Researcher: The target is a bacterial polymerase nucleotidyl transferase domain-containing protein: MKLSREEEIWLRAYCDELKKQLPGQIDRLSVFGSKARGKTHLESDLDILVIINSENASQKREARRIGYFLAADGKVIPSIIAYSRQEWDRRKSSGSSFRRAVERDEVRIL

The starting binder is a nanobody: EVQLVESGGGVVQPGGSLRLSCAASGSIPSDNLMAWYRQAPGKQRELVALIFDDGGSDSADSVKGRFTISRVNAKDTVYLQMNSLRPEDTALYYCYMVTLDDNDGDKYWGQGTLVTVSS

Backbone model:
Amino acid sequence: MKLSREEEIWLRAYCDELKKQLPGQIDRLSVFGSKARGKTHLESDLDILVIINSENASQKREARRIGYFLAADGKVIPSIIAYSRQEWDRRKSSGSSFRRAVERDEVRIL
Amino acid sequence: EVQLVESGGGVVQPGGSLRLSCAASGSIPSDNLMAWYRQAPGKQRELVALIFDDGGSDSADSVKGRFTISRVNAKDTVYLQMNSLRPEDTALYYCYMVTLDDNDGDKYWGQGTLVTVSS
């Protein structure tokens, strides 16, 4: 995994803020995509996966809102994908190619 | 595929108002987030406001109370109502979409519409 200093700062802040605002509700926080694979010369998005313990859509929305506004100054432009546990599990059952790709390369932060 | 086209930019005096539109076209998934970003000359692109497919929305502190994001899902259109405009709001305004369907993680940017706030 290869992140810029600003991306490392944002990721730490995001992790801390998720624990503060959504205690016990975050099942997984991962970096995936090219940044997780350690690409050095790509100006790609920072791809983030969040898995929520709750099936409540408002929790997914809040997790994403927190991350986007922590990066509002534009030093980092994240792409945040959030699923409930059930939604994520369904993608395993259906043989989702997206889930397979994420699981191959992801770096778990939480 | 999704394409995003912004419109409504222009020149306006300080204290004025503008309404930006972003029309999405193509195969648009129902589970999406849309947002407005802006980039002033020599600055980084910054988040202005975002809206979820259920209508939940929020704005950055720098524009809170002045800018309102809204969407009409039947028309696949997102608006940014900008009131009490200031010279520091001068920027190229971009529409952004992230999808949450079976092709999860697809991201789309518009070409941008220019807003100039000057006397």
């Amino acid at each position: 995994m290869k992140l810029s200093r600003e991306e490392e700062i944002w990721l730490r802040a995001y992790c801390d803020e998720l624990k503060k605002q959504l205690p016990g509700q975050i099942d997984r926080l991962s970096v995936f995509g090219s940044k997780a694979r350690g690409k050095t010369h790509l100006e790609s998005d920072l791809d983030i996966l969040v898995i929520i313990n709750s099936e409540n859509a408002s929790q997914k929305r809040e997790a994403r809102r927190i991350g986007y506004f922590l990066a509002a100054d534009g030093k980092v432009i994240p792409s945040i994908i959030a699923y409930s546990r059930q939604e994520w599990d369904r993608r395993k059952s259906s043989g989702s190619s997206f889930r397979r790709a994420v699981e191959r390369d992801e770096v778990r932060i939480l | 595929e999704v394409q995003l086209v912004e419109s409504g930019g222009g020149v306006v005096q300080p204290g004025g108002s503008l309404r930006l539109s972003c029309a999405a076209s193509g195969s648009i998934p129902s589970d999406n987030l849309m947002a407005w970003y802006r980039q002033a000359p020599g600055k980084q692109r910054e988040l202005v406001a975002l809206i979820f497919d259920d209508g939940g929305s929020d704005s950055a502190d720098s524009v809170k109370g002045r800018f309102t994001i809204s969407r009409v899902n039947a028309k696949d259109t997102v608006y940014l109502q900008m009131n009490s405009l200031r010279p520091e709001d001068t920027a190229l305004y971009y529409c952004y979409m992230v999808t949450l369907d079976d092709n999860d993680g697809d991201k789309y940017w518009g070409q941008g519409t220019l807003v100039t706030v000057s006397s």

Where does it sit?

Modeller: Its framework and CDR2 lie against the target's helix bearing Arg61, Arg64, Arg65, Tyr68 and Phe69, and the loop beyond. CDR3 reaches the target's Ile81, Tyr83 and Phe98. Numbering is sequential along each chain. All structures and outcomes here are computed, not measured. Each candidate edits the best binder so far, called the reference.

Researcher: Quick check on Asp104Leu in CDR3: predicted gain, loss, or wash?

Modeller: A wash. The aspartate hydrogen-bonds to the target's Tyr83 and pairs with Arg91, while leucine only grazes Phe98. Those polar contacts appear dispensable.

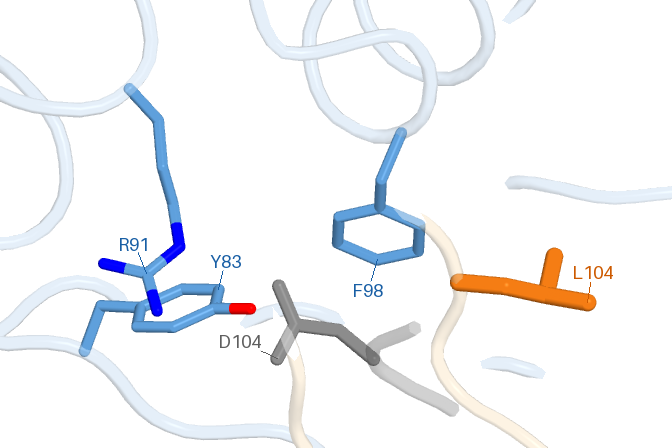
Asp104Leu near the target's Tyr83, Arg91 and Phe98, with the old side chain gray, the new one orange and target residues blue. These views use one predicted model apiece and draw its polar contacts as dashes; the text follows the consensus of the predictions, so the two can differ.

Researcher: Do Leu33Met, Asp58Val and Leu100His, one in each CDR, make the binder less effective?

Modeller: Yes, less effective, as predicted. Met33 keeps the target's Tyr68 but loses Arg64, and Val58 cannot pair with Arg65. His100 adds hydrogen bonds to Arg64 and the backbone of Ile80 and Ala82, but the binder shifts and loses framework contacts. No single edit can be blamed.

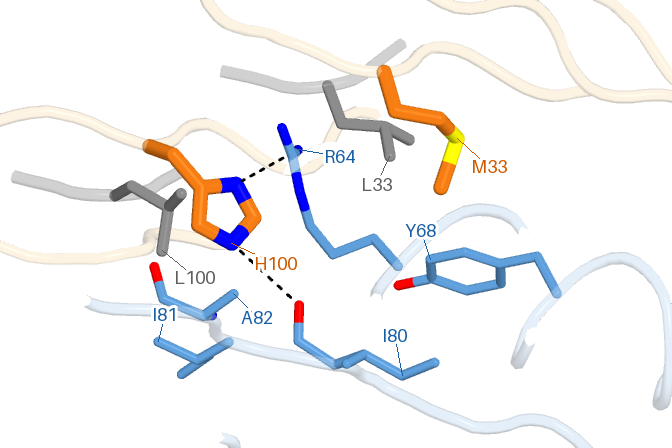
Leu100His and Leu33Met with the target's Arg64, Tyr68, Ile80, Ile81 and Ala82.

Researcher: Which way do Asn103Tyr and Asp104Ala shift predicted affinity?

Modeller: Neither way. Asn103 has no steady partner, and both new side chains just brush the target's Phe98. Again, losing the aspartate's bonds carries no evident cost.

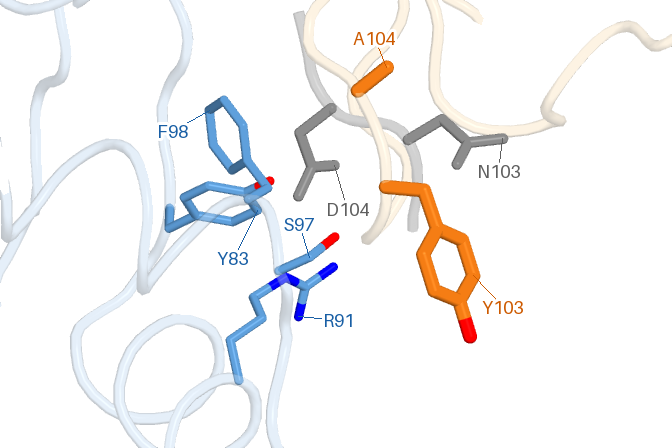
Asp104Ala and Asn103Tyr near the target's Tyr83, Arg91, Ser97 and Phe98.

Researcher: What would you anticipate from Phe52Pro in CDR2, with Asp101Thr and Lys107Arg in CDR3?

Modeller: A decline in predicted binding. Phe52 lies against the target's Arg61, Arg64 and Arg65, whereas proline reaches only Arg61. Arg107 preserves the salt bridges to Asp45 and Asp47, and Thr101 adds a backbone hydrogen bond to Tyr83, so the lost ring is the likeliest cause.

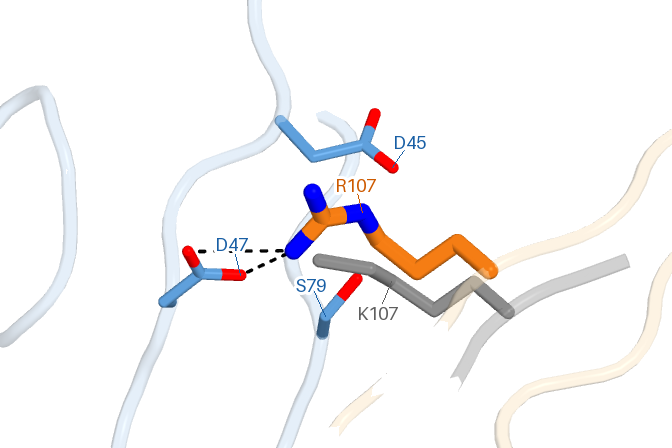
Lys107Arg with the target's Asp45, Asp47 and Ser79.

Researcher: Do Asp54Tyr, Asp58Trp and Leu100Tyr hurt or help?

Modeller: They hurt predicted binding badly, leaving no reliable placement on the target. The aspartates' salt bridges to the target's Arg61 and Arg65 become impossible, and all three positions grow bulkier. Charge loss or crowding could be responsible.

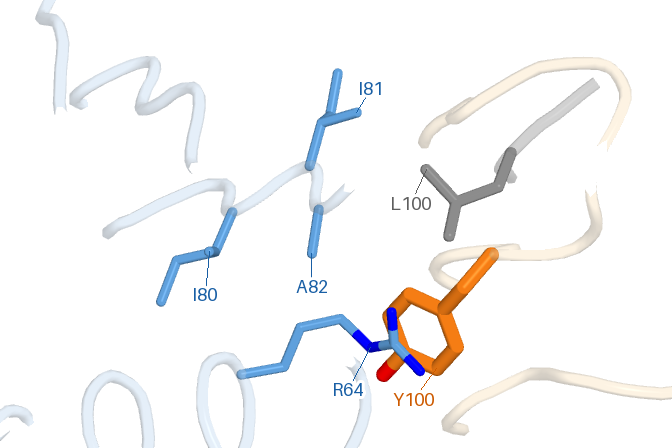
Leu100Tyr near the target's Arg64, Ile80, Ile81 and Ala82.

Researcher: Do Asp101Ser and Asp104Tyr improve affinity?

Modeller: No, predicted affinity is steady. Ser101 gains a backbone hydrogen bond to the target's Tyr83, while Tyr104 gives up the aspartate's polar contacts and rests on Phe98. Position 104 seems tolerant.

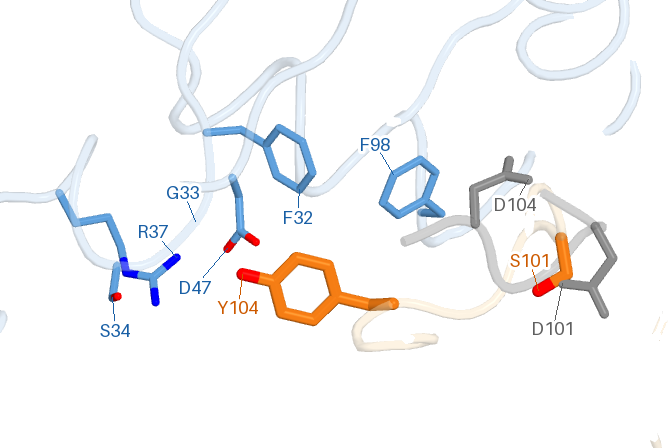
Asp104Tyr and Asp101Ser, with the old binder laid onto the new pose, near the target's Phe32, Asp47 and Phe98.

Researcher: Phe52Tyr, Gly56Ser and Ser59Lys, all in CDR2: gain, loss, or wash?

Modeller: A predicted loss. Ser56 hydrogen-bonds to the target's Arg61, but Tyr52 loses Arg65, and Lys59, like the serine, hardly reaches Phe69. The binder's Leu33, Arg45 and Asp54 also lose packing, so the damage is hard to assign.

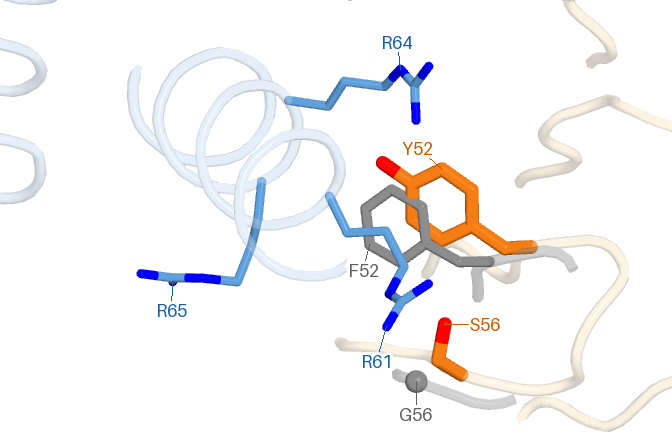
Phe52Tyr and Gly56Ser with the target's Arg61, Arg64 and Arg65.

Researcher: Do Thr99His and Asp102Asn in CDR3 make the binder less effective?

Modeller: Yes, binding is expected to weaken. His99 loses threonine's faint touch on the target's Ile81. Asn102 gains a backbone hydrogen bond to Tyr83 but removes a negative charge near Arg91. That may matter, as may packing lost by the binder's Leu33 and Arg45.

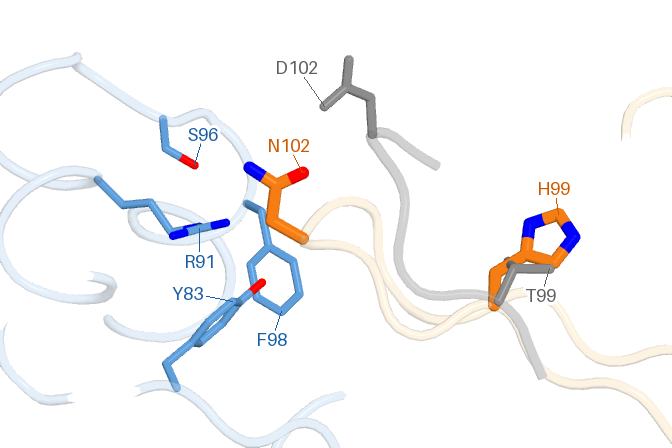
Asp102Asn and Thr99His, with the old binder laid onto the new pose, near the target's Tyr83, Arg91, Ser96 and Phe98.

Researcher: Predict the direction for Leu50Tyr in CDR2.

Modeller: Sharply downward; affinity likely drops. Leucine nestles against the target's Tyr68 and Phe69, and with tyrosine no dependable pose emerges. This edit stands alone, and suggests a snug hydrophobic spot unsuited to a larger, polar-tipped ring.

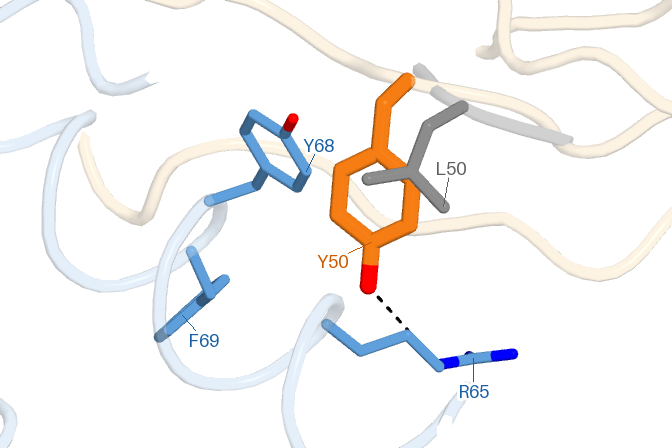
Leu50Tyr with the target's Arg65, Tyr68 and Phe69.

Researcher: What would you expect from Asp58Leu, Leu100Val and Asp104Tyr?

Modeller: A steep predicted decline. Leu58 keeps the target's Phe69 but loses Arg65, Val100 keeps Arg64 but loses Ile81, and Tyr104 finds no lasting partner. Framework contacts go too. Since Tyr104 is tolerated in another candidate, suspicion falls on the other two.

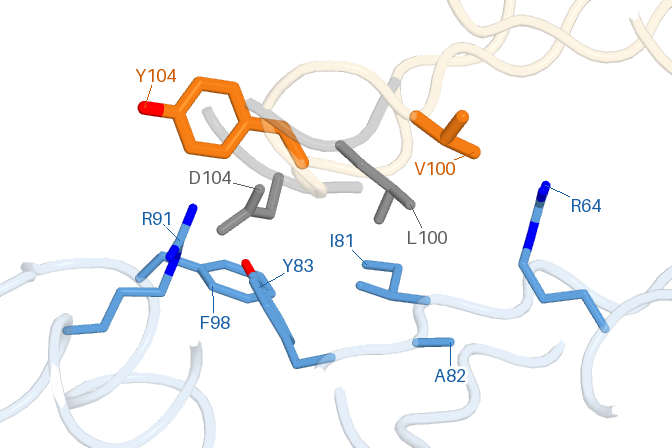
Leu100Val and Asp104Tyr near the target's Arg64, Ile81, Tyr83, Arg91 and Phe98.

Researcher: Does Gly56Tyr in CDR2 hurt or help?

Modeller: It helps predicted binding, and this candidate becomes the reference. Glycine has no steady contact, while tyrosine packs against the target's Arg61 and Arg65. Arginine's long stem and flat charged end suit an aromatic ring, which plausibly explains the gain.

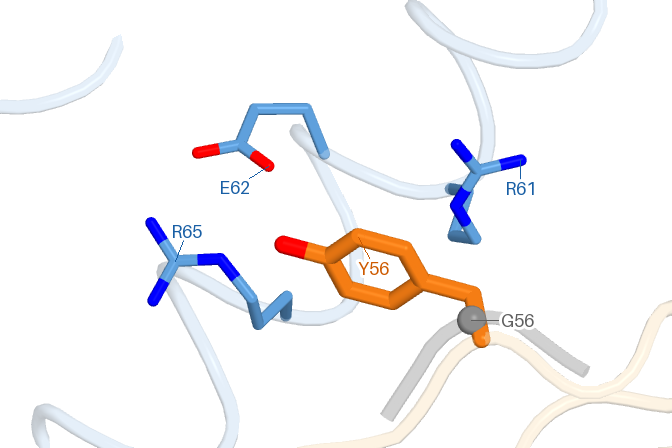
Gly56Tyr with the target's Arg61, Glu62 and Arg65.

Researcher: Do Leu33Met, Tyr96Val and Gly105Ser improve affinity?

Modeller: No, predicted affinity drops. Ser105 settles against the target's Ile81, but Met33 again loses Arg64, and Val96 gives up tyrosine's light contacts with Tyr68, Pro78 and Ser79. The binder's Asp58 and Ala60 lose packing too, so the cause is unresolved.

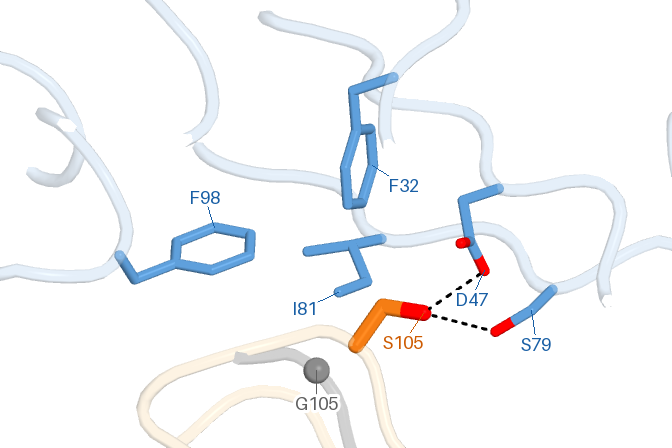
Gly105Ser near the target's Phe32, Asp47, Ser79, Ile81 and Phe98.

Researcher: Leu100Ala and Gly105Ala in CDR3: gain, loss, or wash?

Modeller: A predicted gain, and both carry forward into the reference. Ala100 keeps the target's Ile81 while releasing Tyr83, and Ala105 packs against Ile81 and Phe98, which glycine only skims. The binder's Asp102 and Asn103 gain backbone hydrogen bonds to the target's Ser96 and Ser97. Perhaps the paired alanines let the loop seat better.

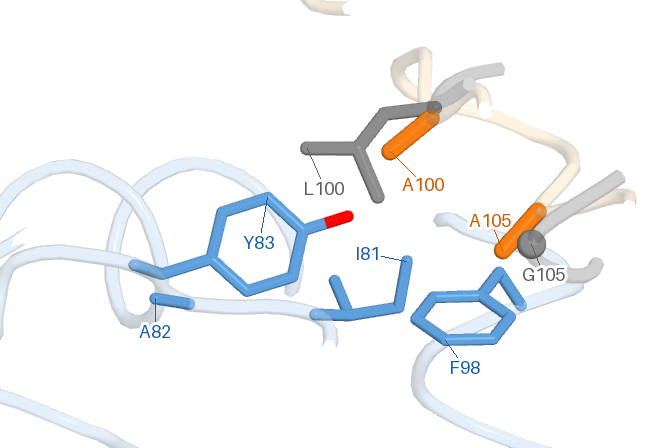
Leu100Ala and Gly105Ala with the target's Ile81, Ala82, Tyr83 and Phe98.

Researcher: Does Asn32Gln in CDR1 make the binder less effective?

Modeller: No, it is predicted to be about equally effective. Neither amide makes steady contact with the target, so the extra length buys nothing here.

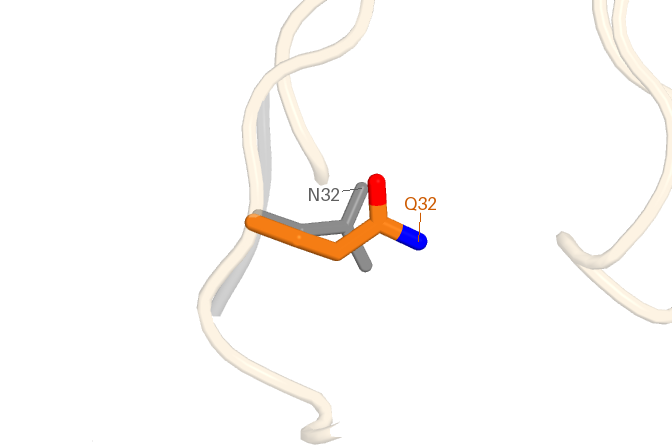
Asn32Gln, with no target residue close enough to be drawn.

Researcher: Which way do Leu50Glu and Asn103Tyr shift affinity?

Modeller: Far downward, in the prediction. Glu50 keeps the target's Phe69 but loses Tyr68, while Tyr103 keeps the backbone bond to Ser97 but not to Phe98. A charge in leucine's hydrophobic spot is the likelier culprit, since Tyr103 is tolerated elsewhere.

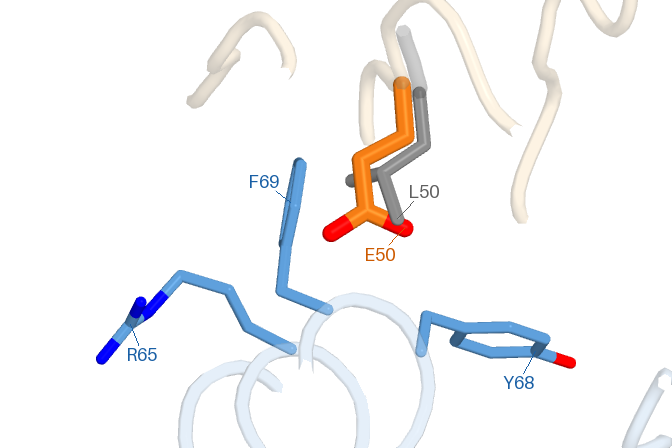
Leu50Glu with the target's Arg65, Tyr68 and Phe69.

Researcher: What would you anticipate from Leu33Ile, Tyr96Ser and Ala105Ser?

Modeller: Essentially no predicted change. Ile33 retains the target's Arg64 and Tyr68, and Ser105 retains Ile81 and Phe98, as similar sizes would suggest. Ser96 loses a hydrogen bond to the target's Pro78 backbone. The binder's Lys107 picks one up there, though it loses its salt bridge to Asp47.

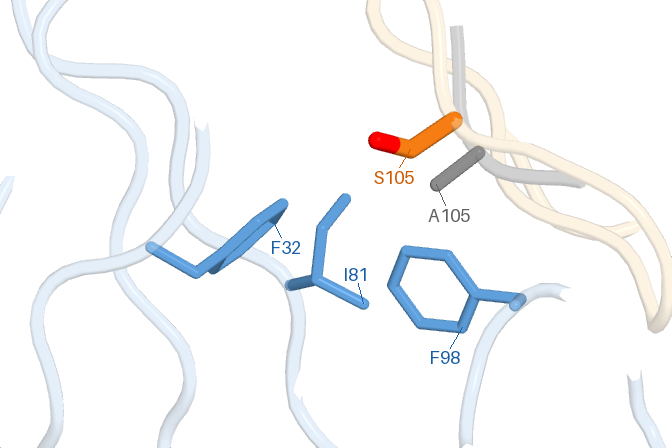
Ala105Ser with the target's Phe32, Ile81 and Phe98.

Researcher: Do Asp58Phe and Ala100Phe hurt or help?

Modeller: They greatly hurt predicted binding. Phe58 trades the salt bridge to the target's Arg65 for packing across Tyr68, Phe69 and Ala72, and Phe100 contacts Arg64 instead of Ile81. The binder shifts and framework contacts break, suggesting that the rings displace it.

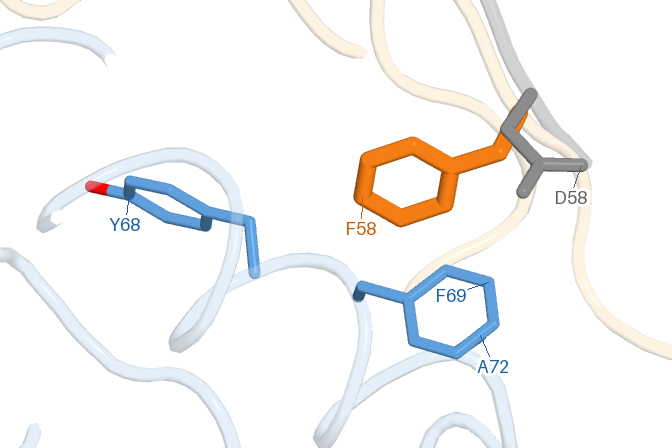
Asp58Phe, with the old binder laid onto the new pose, near the target's Tyr68, Phe69 and Ala72.

Researcher: Do Asp31Ile and Asn32Gln in CDR1, with Asn103Tyr, improve affinity?

Modeller: Yes, predicted affinity improves, and all three join the reference. Ile31 has no steady contact, but Gln32 now hydrogen-bonds to the target's Arg64 and packs against Ile81. Tyr103 keeps the backbone bonds to Ser97 and Phe98. The binder's Asp53 gains a salt bridge to Arg64, while Asp58 loses its own to Arg65. Asn32Gln alone is neutral, so the gain seems to need at least one of the other edits.

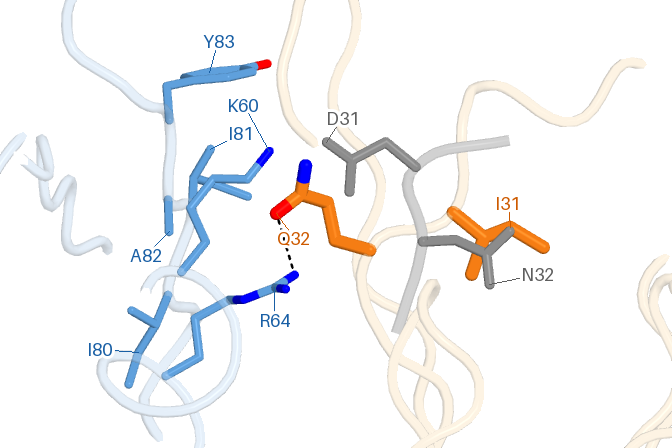
Asn32Gln and Asp31Ile near the target's Lys60, Arg64, Ile81 and Tyr83.

Researcher: Phe52Arg, Asp104Tyr and Lys107His: gain, loss, or wash?

Modeller: A large predicted loss. Arg52 puts positive charge beside the target's Arg61 and abandons Arg64, Arg65 and Tyr68. His107 hydrogen-bonds to Asp45 but loses the salt bridge to Asp47, and position 104 still only grazes Phe98. Repulsion and lost packing at 52 probably contribute.

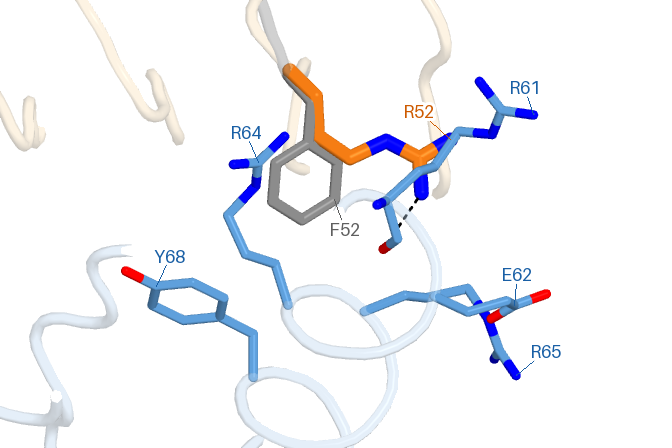
Phe52Arg with the target's Arg61, Glu62, Arg64, Arg65 and Tyr68.

Researcher: Which design is best overall?

Modeller: The one carrying Asp31Ile, Asn32Gln, Gly56Tyr, Leu100Ala, Asn103Tyr and Gly105Ala. It is predicted to bind far better than the start, with a confidently modelled interface.

Its sequence is: EVQLVESGGGVVQPGGSLRLSCAASGSIPSIQLMAWYRQAPGKQRELVALIFDDGYSDSADSVKGRFTISRVNAKDTVYLQMNSLRPEDTALYYCYMVTADDYDADKYWGQGTLVTVSS

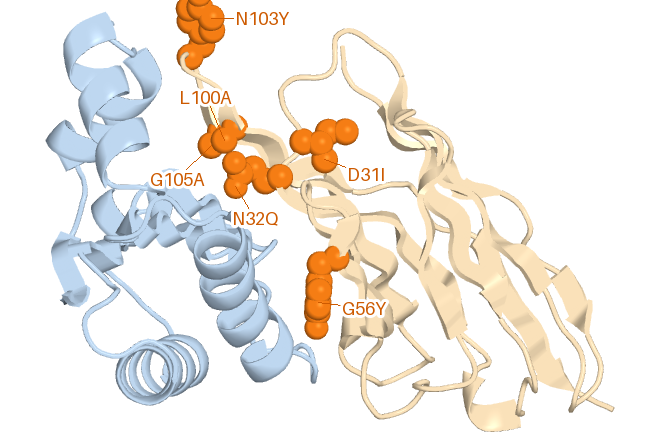
The whole final complex, with the target pale blue, the binder pale orange and side chains that differ from the start as orange spheres.

Researcher: What does this target want from a binder?

Modeller: Against the target's Arg61, Arg64 and Arg65, the predictions favor the binder's aromatic Phe52 and Tyr56, supported by acidic Asp53 and Asp54 and hydrogen-bonding Gln32. They favor Leu50 against the target's Tyr68 and Phe69, with the framework seated along the neighboring loop. In CDR3, they favor small side chains at 100 and 105 around the target's Ile81 and Phe98, backbone bonds from 102 and 103, and a positive charge at 107 facing the target's Asp45 and Asp47. Position 104 is permissive.

They disfavor tyrosine or glutamate at 50 and replacing Phe52, especially with a positive charge. They also disfavor hydrophobic replacements at 58 combined with changes at 100, though those effects are never separated. Of these preferences, only Leu50 over tyrosine and Tyr56 over glycine rest on single edits.